How can a nanobody grip a surface where greasy side chains lie among amides and charges? This site on a zinc ribbon domain-containing protein from Bacteroidota, built from helices and loops, posed that problem: a binder had to cover nonpolar atoms without leaving polar groups buried and unpaired. All structures and binding effects described here were predicted in silico rather than measured.

The target sequence was: MDIEKAKYIINYFSHLLNREEQIAIKHTNSCIIRGDDFDKPQIRNIYLKHGWITEDQEILQLLLNGYDNFQIQVAKRILEQNPDKIFLNNCPECGKLARTPLAKQCRFCGHNWHK

The starting nanobody was: EVQLVESGGGVVQPGGSLRLSCAASGFDFGFYGMYWYRQAAGIERELIASIDIFGDTEYVDSVKGRFTISRDNSENTMYLQMNSLRAEDTGLYYCATNGYEGPKIVRVWGQGTLVTVSS

Modelled complex:
């Protein structure tokens, strides 16, 4: 599992995320955008109240080995538990994963599978 | 119920600008990829821009550098800033998100907003 495949699975099959994974993603996005602002208790308390950041240590543990590793582990879980709900749009000629599940042309070899 | 409502379309001269909005409701907006499509007369809808749940964007070559997709997850709204408009940009603009039938992704569509670029 590489990070590009992990991002494909998470982005296009995000309805298969569990609650803890969703909270971890929201937390990470909030910290990227506003990390220094959370030293201010008023801002921190608002984000905690709305669930845009978390202090739940079990959820934060999902992020211990970095965000890329978190995404890879989430994608592995989704694929393992939901094989009938995932479409990996591999190019029929070169076998490389297309950018999206709906793509009809390979960006690597140019093969076209439009109907 | 899932609703996508586009706004901001209109008539502009070549070289002009427009900002389209897509107001979303009925689903967890921040966990869905969002898309802009356009449809010129007699042509199938084409994907022109996308923004994923991480905020990463992609564009078709014909709009790169002129159009900017963005999202505000706190407002459940996606935007398309269109600059340096050309006559070829005339068409009906749709926002879209993902729906699911087993492993198959289908698009869930708004009703569209018309953009006309004419001198």
């Amino acid at each position: 599992m590489d990070i590009e495949k992990a991002k494909y699975i998470i982005n296009y099959f995000s309805h298969l995320l569990n609650r803890e994974e969703q909270i971890a993603i929201k937390h990470t996005n909030s910290c990227i955008i506003r990390g220094d602002d959370f030293d201010k208790p008023q801002i921190r308390n608002i984000y905690l109240k709305h669930g845009w950041i978390t202090e739940d240590q079990e959820i934060l543990q999902l992020l211990l080995n970095g965000y890329d590793n978190f995404q890879i582990q989430v994608a592995k879980r989704i694929l393992e538990q939901n094989p009938d709900k995932i479409f990996l749009n591999n190019c029929p000629e070169c076998g490389k994963l297309a950018r999206t599940p709906l793509a009809k042309q390979c960006r690597f070899c140019g093969h076209n599978w439009h109907k | 119920e899932v609703q996508l409502v586009e706004s901001g379309g209109g008539v502009v001269q070549p070289g002009g600008s427009l900002r389209l909005s897509c107001a979303a409701s009925g689903f967890d907006f921040g966990f869905y990829g969002m898309y802009w499509y356009r449809q010129a007369a007699g042509i199938e809808r084409e994907l022109i821009a996308s923004i994923d749940i991480f905020g990463d964007t992609e564009y078709v070559d014909s709009v790169k550098g002129r159009f900017t997709i963005s999202r505000d997850n706190s407002e459940n709204t996606m935007y398309l800033q269109m600059n340096s408009l050309r006559a070829e940009d005339t068409g009906l603009y749709y926002c879209a998100t993902n729906g699911y039938e087993g492993p198959k992704i289908v698009r869930v569509w708004g009703q569209g907003t018309l953009v006309t670029v004419s001198s």

Residues are numbered sequentially along each chain, not by an antibody scheme. Each step mutated the running best and was judged against it.

The first step, F54→L in CDR2, was disfavored by the calculation. The phenylalanine had rested against target I10, N11 and Y67, whereas the leucine variant could not be placed with confidence. Leucine is also hydrophobic, so the ring's size or flat shape probably mattered. The starting design remained the running best.

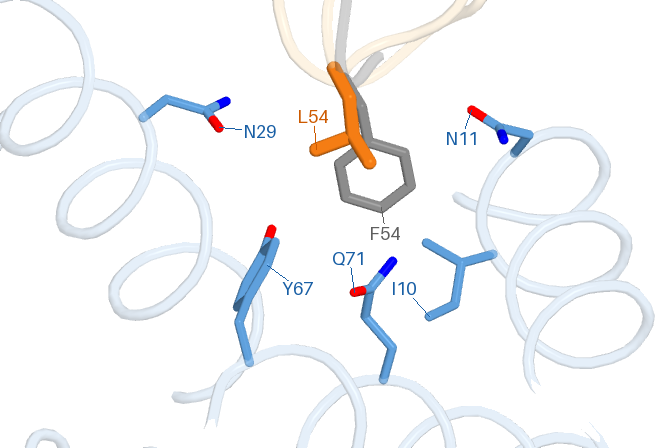
F54→L is overlaid on the earlier pose, with the old side chain in gray, the new one in orange, and target residues including I10, N11 and Y67 in blue. Dashes in these pictures mark polar contacts in a single prediction; the text counts only contacts that most of the models share.

E58→W, also in CDR2, underperformed in silico. The glutamate had formed a salt bridge with target R99, and no reliable complex emerged with tryptophan. An indole can stack on arginine, but here it apparently could not replace the charge pair, or was too bulky.

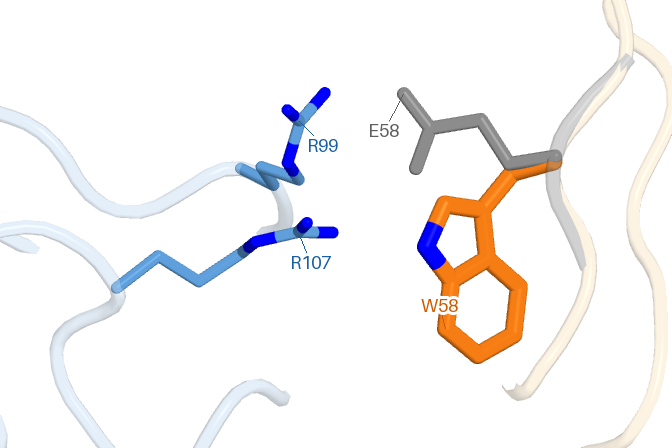
E58→W is overlaid on the earlier pose beside the target's R99 and R107.

Pairing D52→T in CDR2 with Y100→G in CDR3 was inferior by the score. D52 had hydrogen-bonded to target N11, while Y100 had bonded to the backbone of target Y12 and lain against Y12 and H15. The variant's binding mode was uncertain, and either mutation could have been responsible.

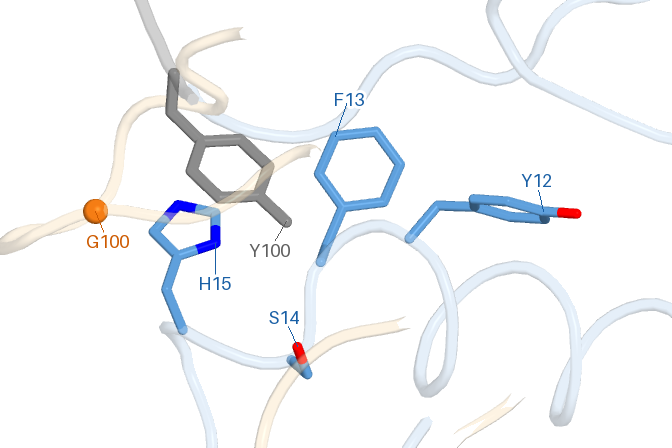
Y100→G is superimposed on the earlier pose near target Y12 through H15.

The calculation disfavored F31→S in CDR1. F31 had nestled among target L17, Q22, I25 and K26, with its backbone hydrogen-bonded to target S14. Serine could in principle keep that bond but could hardly fill the same space, which may explain why no convincing pose was found.

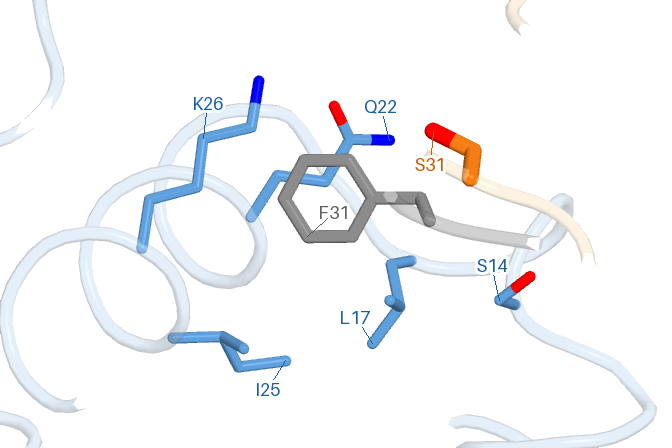
F31→S is shown with target S14, L17, Q22, I25 and K26.

R107→N in the binder's CDR3 underperformed in silico. The arginine had leaned on target L102, a reminder that a long charged side chain also offers a packing surface. The shorter asparagine may have lacked the reach, though the model was too uncertain to show this.

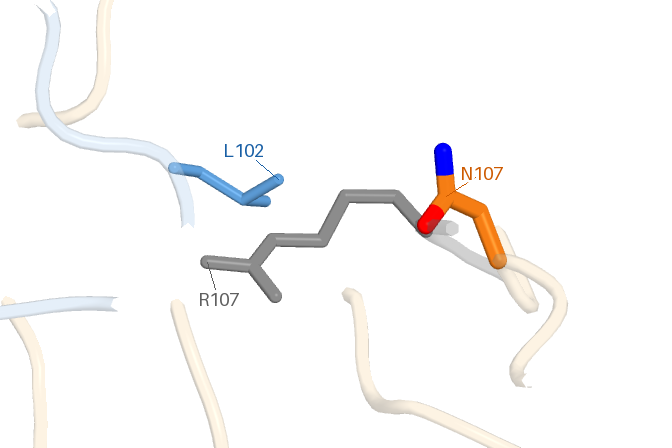
Binder mutation R107→N is overlaid on the earlier pose beside target L102.

I105→Y in CDR3 was inferior by the score. Isoleucine had occupied a hydrophobic patch formed by target Y12, F13, P101 and L102. The tyrosine variant had no dependable placement, perhaps because a longer side chain with a polar tip fitted that patch poorly.

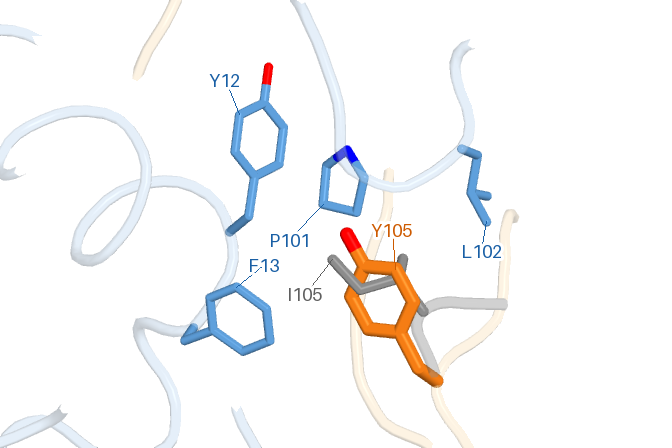
I105→Y is shown among target Y12, F13, P101 and L102.

P103→N, in the same loop, was disfavored by the calculation. Proline had touched target K85 and I86, and with asparagine the complex was poorly defined. Proline also restricts the backbone, so the cost could have come from loop shape as well as packing.

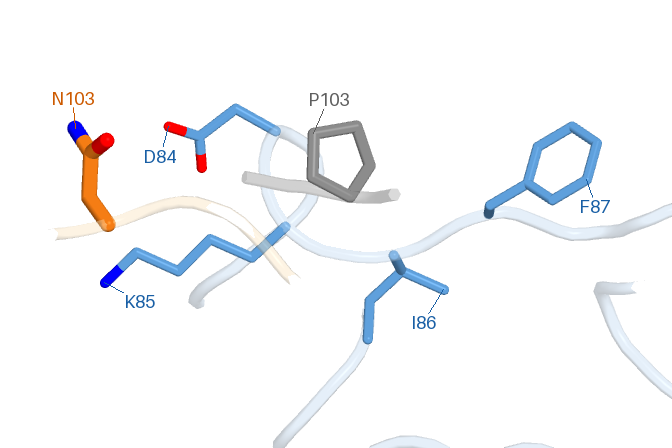
P103→N is superimposed on the earlier pose near target D84 through F87.

Together, P103→D and I105→L underperformed in silico. The original residues had met target K85 and I86 and the hydrophobic patch, respectively, but the new contacts could not be assigned reliably. Neither an acid near a lysine nor a swap between isomers guarantees a fit, although this step did not separate their effects.

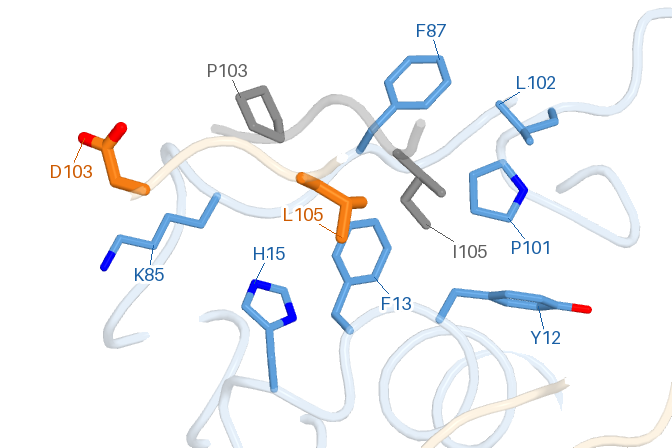
P103→D and I105→L are overlaid on the earlier pose with target residues including Y12, F13, K85 and L102.

F54→P was inferior by the score. It removed the ring that had covered target I10, N11 and Y67, and yielded no trustworthy pose. As with leucine, lost aromatic surface was a plausible cause, possibly compounded by backbone strain. The running best was still the starting design.

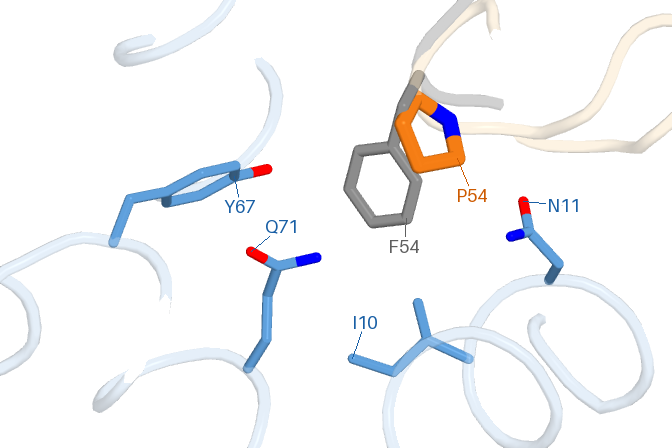
F54→P is superimposed on the earlier pose beside target I10, N11, Y67 and Q71.

G33→L in CDR1 was favored by the calculation and became the running best. Glycine had only grazed target N11, whereas leucine packed against both N11 and Y12, probably filling unused space. Elsewhere, the backbone of binder I53 gained a hydrogen bond to target N29, and framework S74 met target W52, suggesting that the nanobody had settled a little differently.

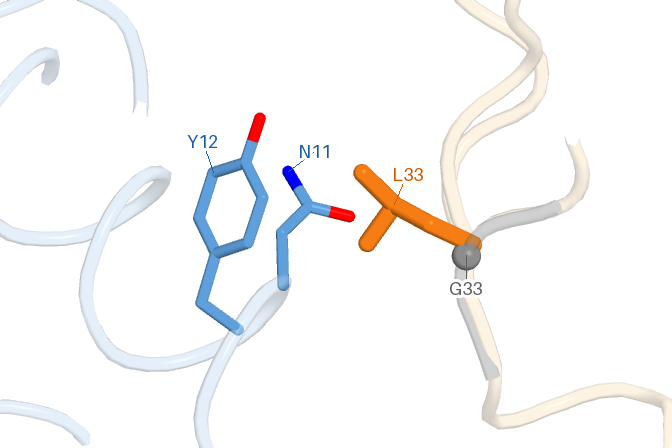
G33→L is shown with target N11 and Y12.

G30→E, also in CDR1, outperformed that design in silico and was carried forward. Glycine had made no consistent contact, while glutamate lay against target K26. The opposite charges may have helped, although the modelled contact was packing rather than a salt bridge.

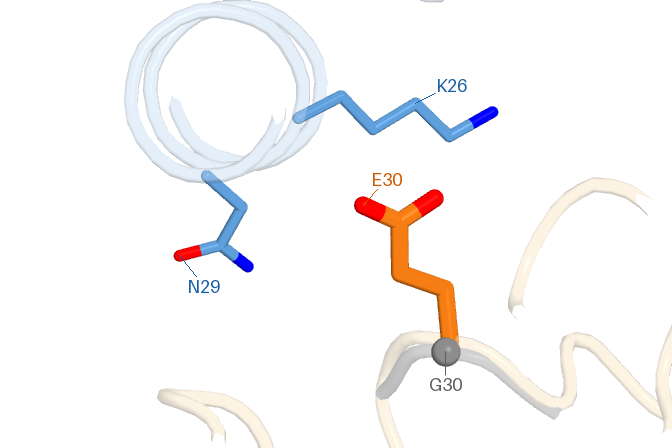
G30→E is shown with target K26 and N29.

L33→V combined with P103→K was superior by the score, and both mutations entered the running best. Valine kept leucine's contacts with target N11 and Y12. Lysine gave up proline's packing on target K85 and only brushed D84, though its positive charge might have suited that acid. Meanwhile, binder D56 gained a salt bridge to target K7, and binder I105 traded contact with target Y12 for renewed contact with L102. The benefit may have come from these wider adjustments, and neither mutation could be credited alone.

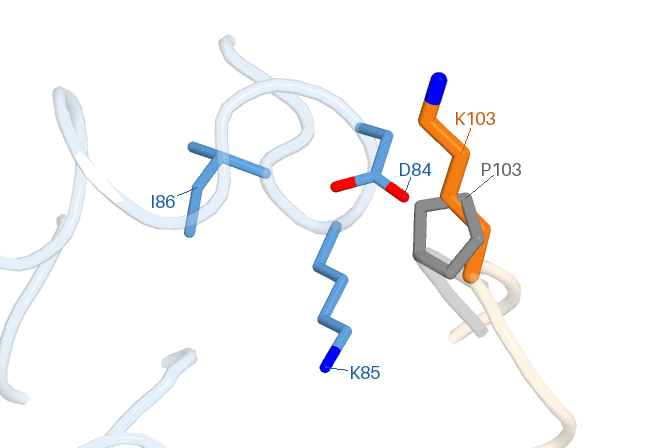
P103→K is shown beside target D84, K85 and I86.

V33→I with K103→L was strongly disfavored by the calculation. Isoleucine touched target N11 and Y12 just as valine had, and leucine packed against target K85 in place of lysine's glancing contact with D84. These contacts did not explain so large a drop, and the pair was dropped.

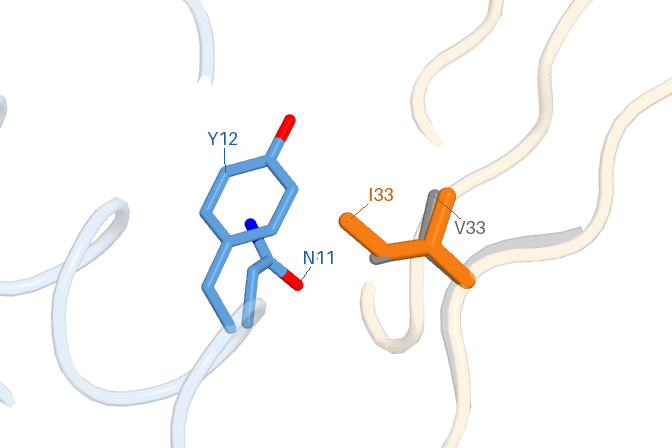
V33→I is shown with target N11 and Y12.

Y35→F in CDR1 was about level by the score, leaving the running best unchanged. Both rings merely skimmed target Y12, so the hydroxyl that distinguishes them seemed to contribute little.

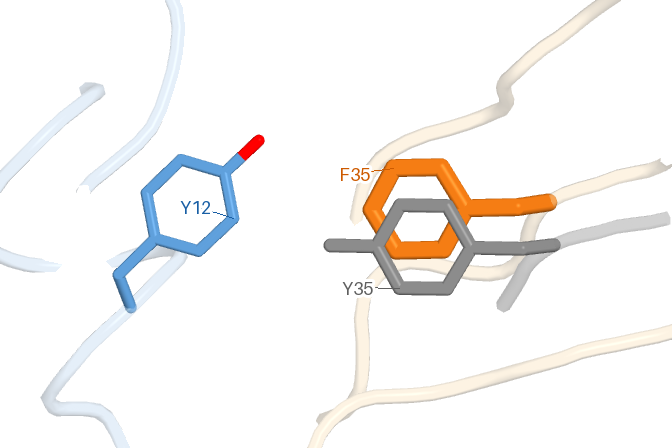
Y35→F is shown next to target Y12.

I53→W in CDR2 underperformed by a wide margin in silico. Isoleucine had packed against target I10 and N11 while its backbone hydrogen-bonded to N11 and N29. With tryptophan, no credible arrangement emerged. Where the main chain lay so close to the target, there was probably little room for an indole.

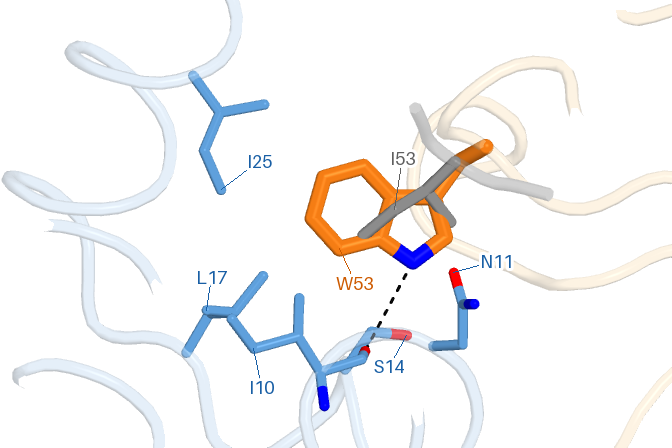
I53→W is shown among target I10, N11, S14, L17 and I25.

I53→L together with E58→A was inferior by the score and was not kept. Leucine preserved isoleucine's packing and backbone bonds, but alanine lost the glutamate's hold on target R99. Binder K103 gained packing on target D84 and K85, while binder I105 lost target L102. The missing salt bridge was the likeliest cause, consistent with E58→W, though a cost from leucine could not be excluded.

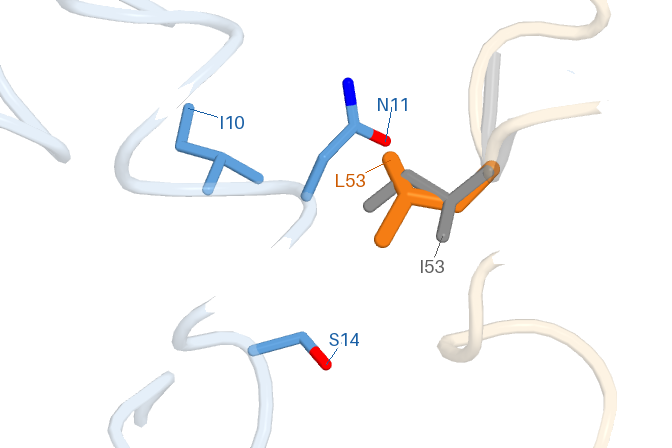
I53→L is shown with target I10, N11 and S14.

The overall best design carried G30→E, G33→V and P103→K. It was far superior to the start by the score, and its interface was predicted with confidence.

Its sequence was: EVQLVESGGGVVQPGGSLRLSCAASGFDFEFYVMYWYRQAAGIERELIASIDIFGDTEYVDSVKGRFTISRDNSENTMYLQMNSLRAEDTGLYYCATNGYEGKKIVRVWGQGTLVTVSS

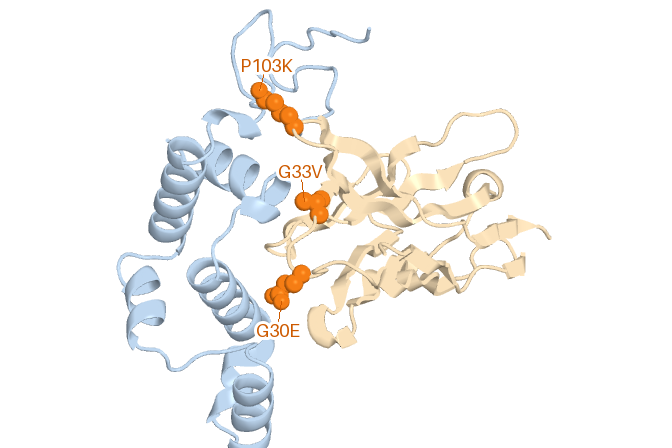
The final complex is shown with the target in pale blue, the binder in pale orange, and side chains that differ from the start as orange spheres.

For this target, the predictions favored a binder with well-fitted nonpolar side chains on all three loops. These were an aromatic F31 against target L17, Q22, I25 and K26, an aromatic F54 against target I10, N11 and Y67, and aliphatic I53 and I105 against target I10 and the F13, P101 and L102 patch, respectively. Polar partners accompanied them: binder D52 and the I53 backbone bonded to target N11, binder Y100 bonded to the target Y12 backbone, and the binder acids D56 and E58 paired with target K7 and R99.

The calculation also preferred side chains to glycine at two CDR1 positions, with glutamate at 30 beside target K26 and an aliphatic residue at 33 over target N11 and Y12. Valine at 33 with lysine at 103 was the best combination tried. The predictions argued against removing the rings at binder positions 31 and 54, placing large aromatics at 53 or 105, giving up the acid at 58, shortening the arginine at 107 to asparagine, or combining isoleucine at 33 with leucine at 103.